# Reading an antibody interface with a LysR regulator

The target is a LysR family transcriptional regulator, or possibly one domain of it. The site combines helices, short strands and a glycine-rich loop.

Target sequence: MPSLSLRIDLDPDGRVGPGKIALLEQIEAMGSISAAARAVGMSYKRAWDLVEESNRIFGKPLVSTQAGGRRGGGAELTPAGTAVVRRYRAIEEAAGKAAALHMEALQAEIDGA

Starting antibody Fv: VH: QVQLQQSGPRLVRPSQTLSLTCAISGDSISSRFVKWSWIRQSPSRGLEWLGRTSVSVQRYNYYAVSVKSRITVNPDTSRNQFTLQLNSVTPEDTALYYCARMRYWDKGDSFDMYWGQGTLVTVSS VL: QSALTQPASVSGSPGQSITISCTGTSSDVGGFNHVSWYQQHPDKAPKVLLYTVSRRPSGVSSRFSGSKSGNTASLTISGLQAEDQADYHCSSETSDSLWVFGGGTKLTVL

The predicted pose of the binder on its target:
Amino acid sequence: MPSLSLRIDLDPDGRVGPGKIALLEQIEAMGSISAAARAVGMSYKRAWDLVEESNRIFGKPLVSTQAGGRRGGGAELTPAGTAVVRRYRAIEEAAGKAAALHMEALQAEIDGA
Amino acid sequence: QVQLQQSGPRLVRPSQTLSLTCAISGDSISSRFVKWSWIRQSPSRGLEWLGRTSVSVQRYNYYAVSVKSRITVNPDTSRNQFTLQLNSVTPEDTALYYCARMRYWDKGDSFDMYWGQGTLVTVSS
Amino acid sequence: QSALTQPASVSGSPGQSITISCTGTSSDVGGFNHVSWYQQHPDKAPKVLLYTVSRRPSGVSSRFSGSKSGNTASLTISGLQAEDQADYHCSSETSDSLWVFGGGTKLTVL
Repeated sequence: MPSLSLRIDLDPDGRVGPGKIALLEQIEAMGSISAAARAVGMSYKRAWDLVEESNRIFGKPLVSTQAGGRRGGGAELTPAGTAVVRRYRAIEEAAGKAAALHMEALQAEIDGA
Repeated sequence: QVQLQQSGPRLVRPSQTLSLTCAISGDSISSRFVKWSWIRQSPSRGLEWLGRTSVSVQRYNYYAVSVKSRITVNPDTSRNQFTLQLNSVTPEDTALYYCARMRYWDKGDSFDMYWGQGTLVTVSS
Repeated sequence: QSALTQPASVSGSPGQSITISCTGTSSDVGGFNHVSWYQQHPDKAPKVLLYTVSRRPSGVSSRFSGSKSGNTASLTISGLQAEDQADYHCSSETSDSLWVFGGGTKLTVL
């Protein structure tokens, strides 16, 4: 089955795609950027870079952190972060529905039908 | 020291609602970055994660597909506890039910998991 | 039917190494580094041995190690001891941010 992979370019200069959204979802699921980074297969540094970039794109924190002692802190989505994830997945769902027949036809061009 | 104390009925009739409570001491249900889960265990299915809740902002309604139409997991901040409600039970819901607390930490890649004592619930006429 | 496949039983002699497999799909074990392993002795709650594939919580012996290749995760117990006789479970997160468990493996120390 064919699938969509969406990247959304936002004004003035923001890019939101499956990678950033998957990371945000894992941060909420696990409560830790370090754990979320491991879960999606990226370095801790890259995960932090994506969080900072996401905050810049939307002009507000999408991830709230707490500095910790010996064990470190944790992380979770802010209300804005949750909204961004929900909007992205809603866009993805809507686009998939609208594109379904054309995606099937495109796949059929590969199969020679 | 975190402790999870479970309570609830040990016998429930088919078609009724199974309700269990997990009372928390040594921590707060409102603690940030913590996930609170219900897990059950039976000889035929082994361990089965049912669902989780958190008081912080998160994606809502994380429930296992097998029970999603019948389950609710609710935090209760005033009593420092969380509950499981499972509607329309059948004998196949007979199991040892556990509540659990999970948290990942950023430094040292550490992880904590605490389990309640377990509650054996029999669903039978 | 459990979502993840484990052998029903394995056995080994004291001092040997044994490996328990946990096979899922590209939507769970293969797609995420979020596999955990649990040890469960009779009449006790499970105890976490490993999380995020290979990490050990404080207090867990270095005799327990984990790895993953493709859709299969592995728990290896080296220097097998009598007290290792227990049930072993694996879990993974799915692409829908849910959790699934394996069917469990009974380890017998001969």

HC and LC mark the antibody's heavy and light chains, and each chain is numbered sequentially. All structures and outcomes here are computed, not measured. Each mutant is compared with the parent sequence, the best design so far.

## 1. HC Tyr60

Problem: HC Tyr60 grazes target Arg86. What follows from threonine in place of Tyr60?

Solution: Predicted binding is stronger, and the mutation is kept. Threonine only brushes target Glu28, but HC Val57 now meets target Glu76, and HC Gln58 hydrogen-bonds to the target backbone at Leu77 and Thr78. The smaller residue may let its loop settle closer, although LC Glu93 loses its bond to target Gln26.

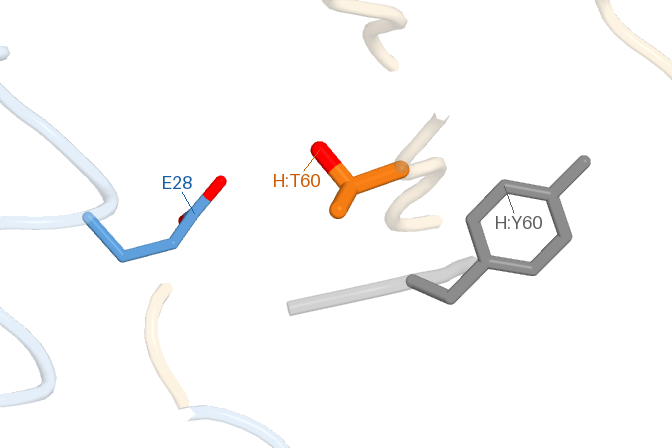
Threonine (orange) in place of HC Tyr60 (gray, overlaid on the new pose), near target Glu28 (blue). Each close-up shows one of several predicted models, with close polar atoms joined by dashes; the discussion ignores those that don't recur across predictions.

## 2. HC Arg52

Problem: HC Arg52 forms a salt bridge with target Glu28 and touches Ala29. How does tyrosine in place of Arg52 fare?

Solution: It comes out far behind in the prediction, with no reliable placement on the target. Losing the charge pair or accommodating a rigid ring could be responsible.

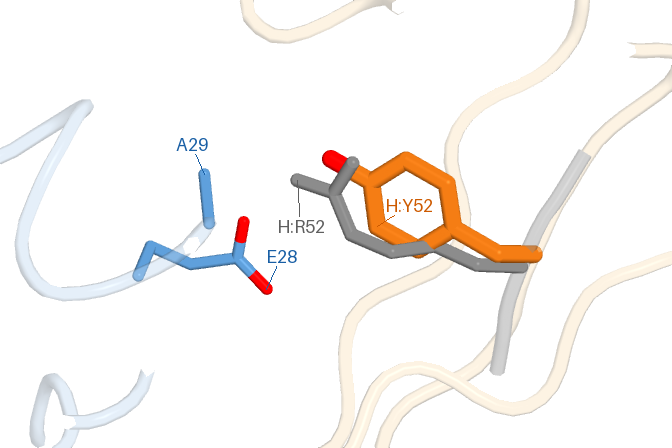
Tyrosine in place of HC Arg52, overlaid on the earlier pose beside target Glu28 and Ala29.

## 3. HC Phe33

Problem: HC Phe33 rests against target Gly31, Gln66, Gly74, Ala75 and Glu76. What about histidine in place of Phe33?

Solution: Predicted binding is much weaker, and the complex is uncertain. Glycines leave backbone exposed, a surface that probably suits phenylalanine better than a smaller, polar ring.

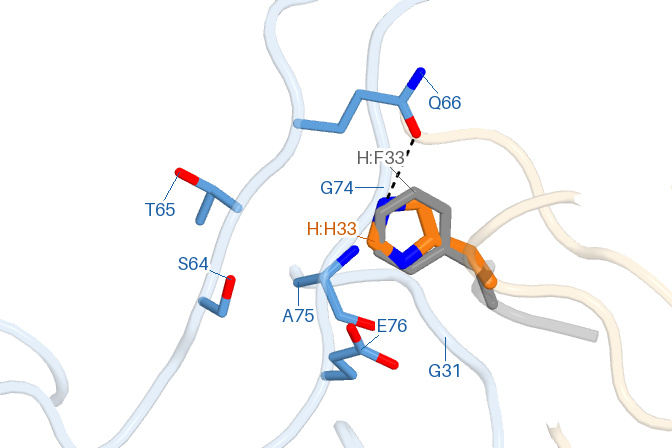
Histidine in place of HC Phe33, with target Gly31, Gln66 and Gly74.

## 4. HC Trp105 and LC Phe32

Problem: HC Trp105 lies against target Arg71, and LC Phe32 against target Gln26 and Val40. What happens with phenylalanine in place of Trp105 and isoleucine in place of Phe32?

Solution: This mutant comes out ahead in the prediction and becomes the parent sequence. Those contacts persist, and isoleucine adds target Ala39. Hydrogen bonds appear from HC Thr60 to target Glu28 and from LC Thr52 to target Arg38, while salt bridges to Glu28 disappear. Smaller nonpolar groups may fit better, but neither mutation can be credited alone.

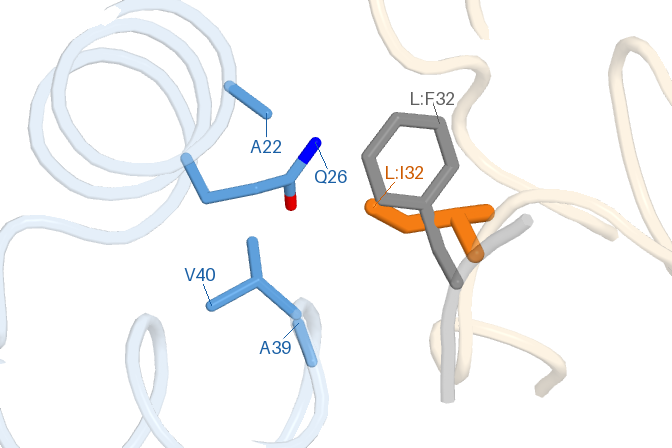
Isoleucine in place of LC Phe32, with target Gln26, Ala39 and Val40.

## 5. HC Phe33 and Asp109

Problem: HC Phe33 covers the patch around target Gly74, while HC Asp109 pairs with target Arg38. How do tyrosine in place of Phe33 and glutamine in place of Asp109 compare?

Solution: Predicted binding is far weaker, without a dependable structure. The added hydroxyl may crowd the patch, and glutamine cannot form the salt bridge.

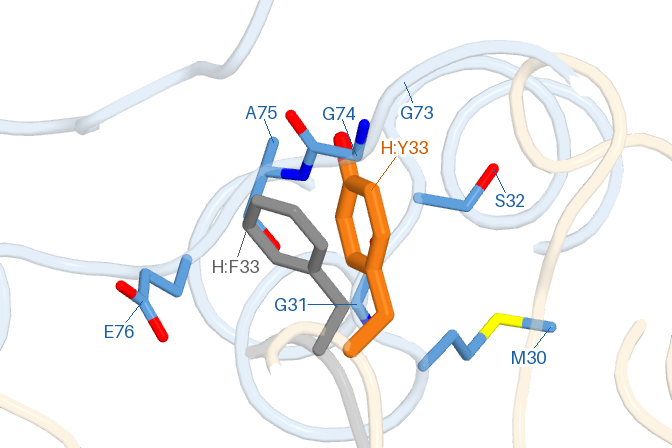
Tyrosine in place of HC Phe33, overlaid on the earlier pose near target Gly31 and Gly74.

## 6. HC Asp106 and Asp109

Problem: HC Asp106 hydrogen-bonds to target Ser32 and the backbone of Ile33 and Ser34; HC Asp109 pairs with target Arg38. What comes of tyrosine in place of Asp106 and threonine in place of Asp109?

Solution: The pair falls far behind in the prediction, leaving its contacts uncertain. Removing both carboxylates probably sacrifices hydrogen bonding and charge attraction.

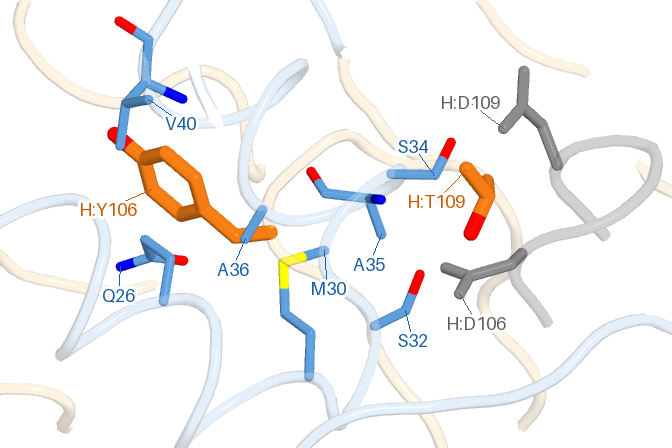
Tyrosine and threonine in place of HC Asp106 and Asp109, overlaid on the earlier pose near target Ser32 and Ser34.

## 7. HC Phe33

Problem: The HC Phe33 ring contacts target Gly31, Gln66 and Gly74 through Glu76. What does methionine in place of Phe33 do?

Solution: Predicted binding is much weaker. Methionine reaches the same residues, and contacts elsewhere are both gained and lost, leaving no clear explanation. A flexible chain may substitute poorly for a flat ring.

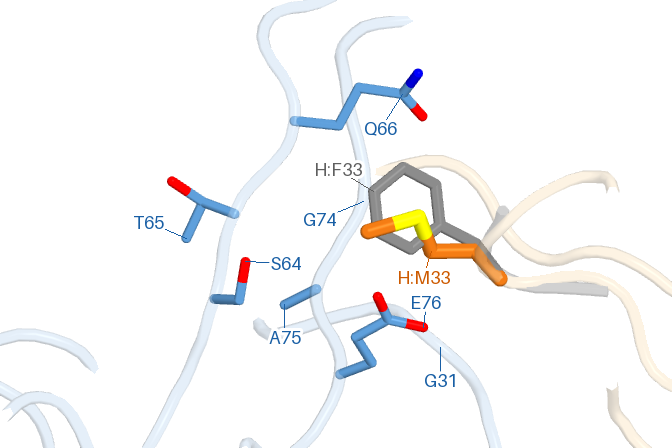
Methionine in place of HC Phe33, with target Gly31, Gln66 and Glu76.

## 8. HC Phe33 and Lys35

Problem: HC Phe33 sits against target Gly31 and Gly74; HC Lys35 bonds to the backbone of target Glu28 and touches Ala29. What about arginine in place of Phe33 with threonine in place of Lys35?

Solution: The prediction puts this mutant far behind, with no trustworthy arrangement. Arginine may bury a charge, and threonine may be too short to reach the backbone.

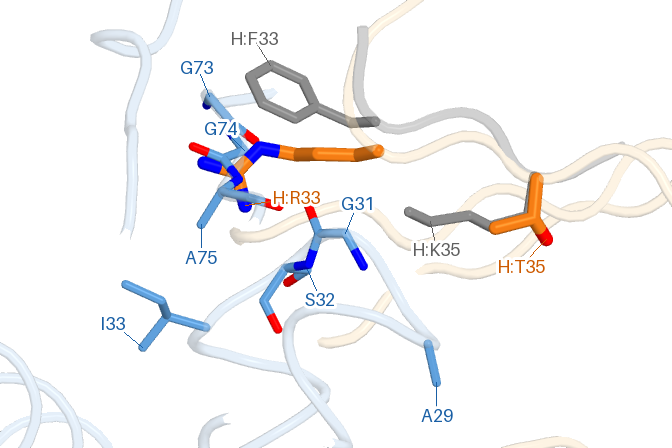
Arginine and threonine in place of HC Phe33 and Lys35, overlaid on the earlier pose near target Ala29 and Gly31.

## 9. HC Lys107 and LC Thr52

Problem: HC Lys107 lies along target Arg71, their backbones hydrogen-bonded, and LC Thr52 bonds to target Arg38. What happens with aspartate in place of each?

Solution: Predicted binding is far weaker, and no convincing complex emerges. Acids near arginines look attractive, but either could disturb the local geometry.

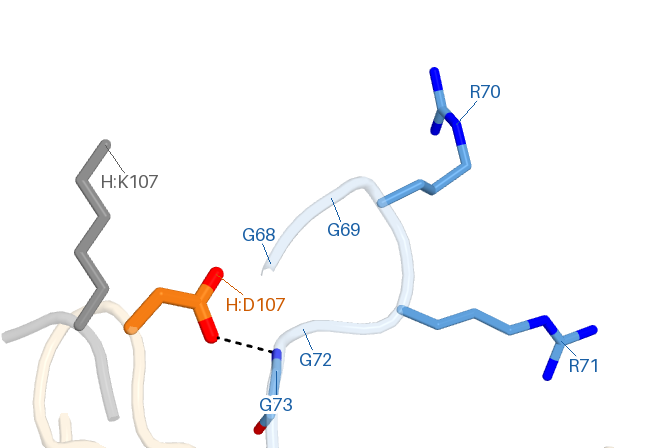
Aspartate in place of HC Lys107, with the target loop around Arg71.

## 10. HC Asp106 and Lys107

Problem: HC Asp106 bonds to target Ser32 through Ser34, and HC Lys107 to target Arg71. How do glutamine in place of Asp106 and tryptophan in place of Lys107 fare?

Solution: They come out far behind in the prediction and cannot be placed reliably. Larger side chains may disrupt this closely fitted antibody loop.

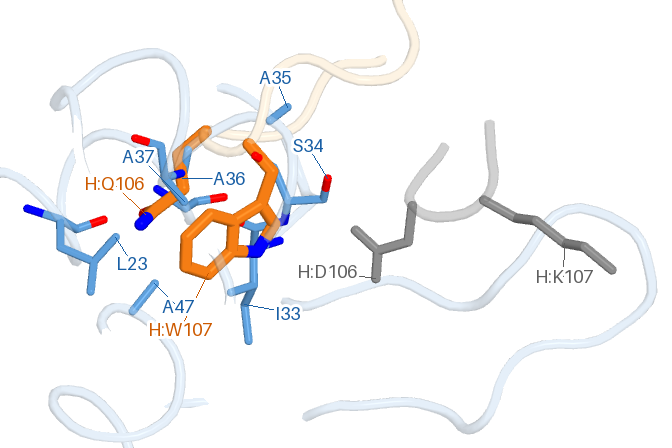
Glutamine and tryptophan in place of HC Asp106 and Lys107, overlaid on the earlier pose near target Ile33 and Ser34.

## 11. HC Phe105 and LC Arg55

Problem: HC Phe105 contacts target Arg71, and LC Arg55 touches the similarly charged target Arg38. What does glutamate in place of each do?

Solution: Predicted binding is weaker. LC Glu55 still touches Arg38, but HC Glu105 only skims Arg71, and HC Lys107 loses its backbone bond there. Neither glutamate forms a salt bridge, so lost packing may go uncompensated.

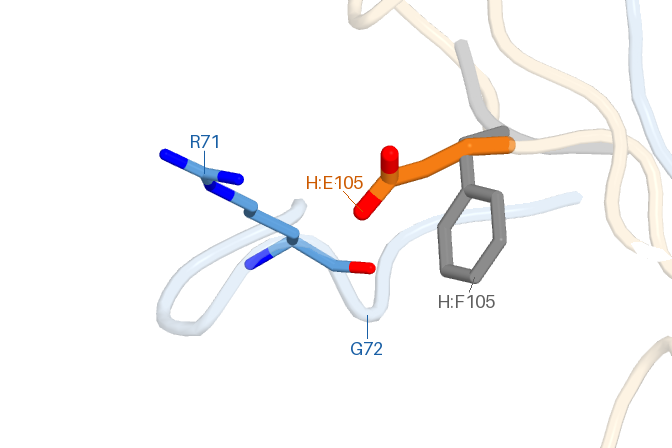
Glutamate in place of HC Phe105, with target Arg71 and Gly72.

## 12. HC Ser56 and LC Ser97

Problem: HC Ser56 hydrogen-bonds to target Glu76, and LC Ser97 to the backbone of target Glu25. What follows from glycine in place of Ser56 and leucine in place of Ser97?

Solution: Predicted binding is stronger, and both mutations carry forward. Leucine lies against Glu25, while glycine hardly reaches Glu76. Bonds return from HC Asp106 to target Gly73 and from LC Glu93 to target Gln26. Added packing, backbone freedom or both may outweigh the lost serine bonds.

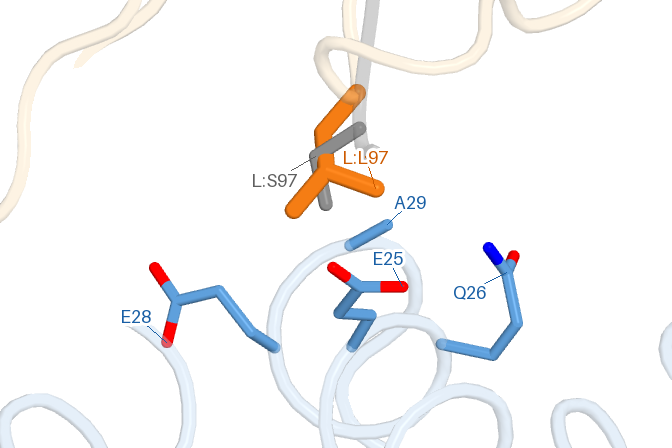
Leucine in place of LC Ser97, with target Glu25 and Gln26.

## 13. LC Asn33 and Arg55

Problem: LC Asn33 shares a backbone hydrogen bond with target Ala39, and LC Arg55 adjoins target Arg38. What about aspartate in place of Asn33 and tyrosine in place of Arg55?

Solution: This mutant comes out behind in the prediction. Both contacts survive and a like-charge pairing disappears, so the contacts do not explain the result.

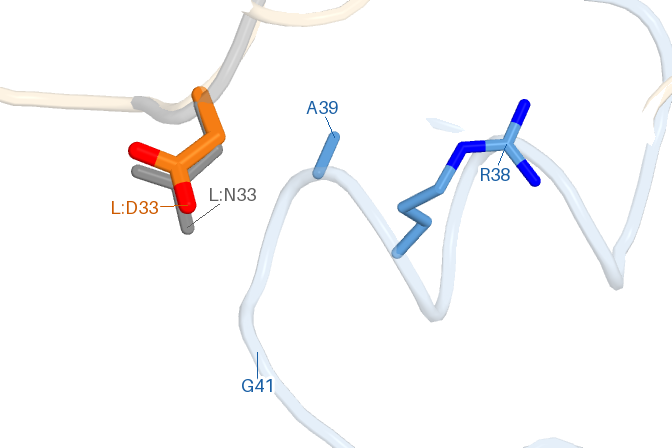
Aspartate in place of LC Asn33, with target Arg38, Ala39 and Gly41.

## 14. HC Gly56 and Thr60

Problem: HC Gly56 grazes target Glu76, while HC Thr60 both bonds to and rests against target Glu28. How do alanine in place of Gly56 and serine in place of Thr60 compare?

Solution: Weaker binding is predicted. Serine retains the bond but loses the packing, and HC Val57 and Gln58 lose bonds to target Glu76 and Leu77. Adding one methyl group or removing the other may shift the loop.

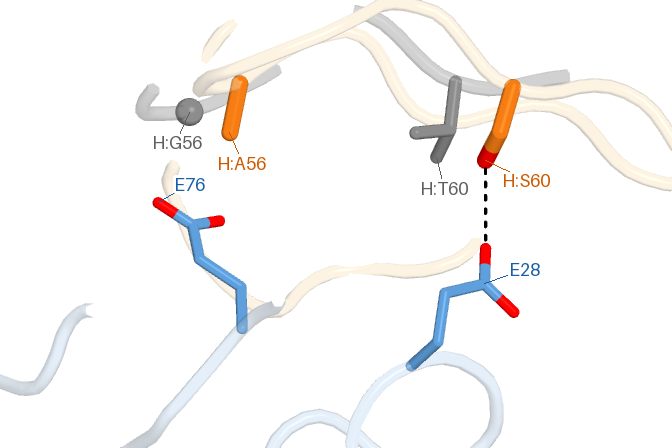
Alanine and serine in place of HC Gly56 and Thr60, with target Glu28 and Glu76.

## 15. HC Phe33

Problem: HC Phe33 spans target Gly31, Gln66 and Gly74 through Glu76. What happens with leucine in place of Phe33?

Solution: Leucine comes out far behind in the prediction. It misses Gly31 while keeping the other contacts. As with methionine, nonpolar character seems insufficient without the ring's shape.

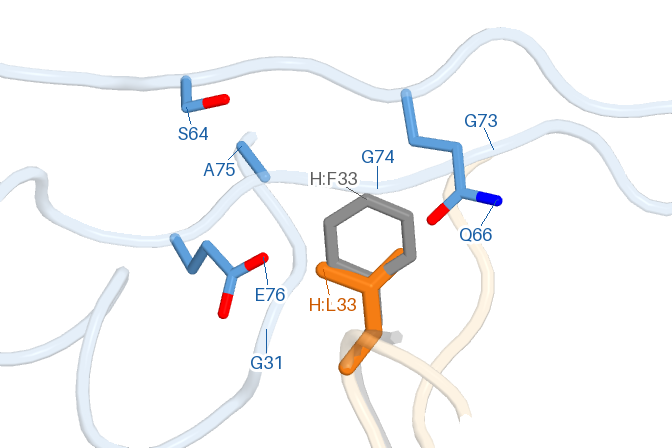
Leucine in place of HC Phe33, with target Gly31, Gln66 and Gly74.

## 16. HC Arg32

Problem: HC Arg32 hydrogen-bonds to target Ser64 and forms a salt bridge with Glu76. What does glutamate in place of Arg32 do?

Solution: Predicted binding is weaker. Both interactions vanish, and the new negative charge probably repels nearby Glu76.

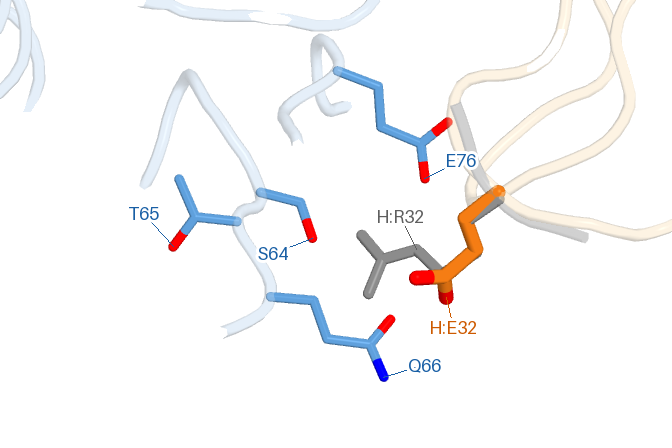
Glutamate in place of HC Arg32, with target Ser64 and Glu76.

## What the predictions favor

Mutant 12 is the best overall, far ahead of the start in the prediction. It carries HC Gly56, Thr60 and Phe105 with LC Ile32 and Leu97.

Final sequence: VH: QVQLQQSGPRLVRPSQTLSLTCAISGDSISSRFVKWSWIRQSPSRGLEWLGRTSVGVQRTNYYAVSVKSRITVNPDTSRNQFTLQLNSVTPEDTALYYCARMRYFDKGDSFDMYWGQGTLVTVSS VL: QSALTQPASVSGSPGQSITISCTGTSSDVGGINHVSWYQQHPDKAPKVLLYTVSRRPSGVSSRFSGSKSGNTASLTISGLQAEDQADYHCSSETSDLLWVFGGGTKLTVL

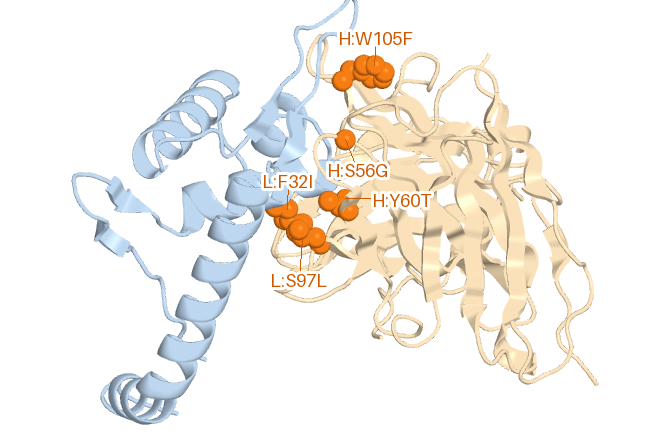
The final complex, with the target pale blue, the antibody pale orange and side chains that differ from the start as orange spheres.

The clearest preferences come from single mutations. The predictions favor phenylalanine at HC 33 against target Gly31 and Gly74, arginine at HC 32 beside target Glu76, and arginine at HC 52 and threonine at HC 60 over tyrosine.

Paired mutations give less certain support to HC Asp106 at target Ser32 through Ser34, and to HC Phe105 and Lys107 along target Arg71. They also point to glycine at HC 56 and aliphatic side chains at LC 32 and 97 against the target's helices.

The predictions argue against replacing the HC Phe33 ring, enlarging HC 106 and 107 together, placing an acid beside target Glu76, or adding acids merely because a target arginine is near.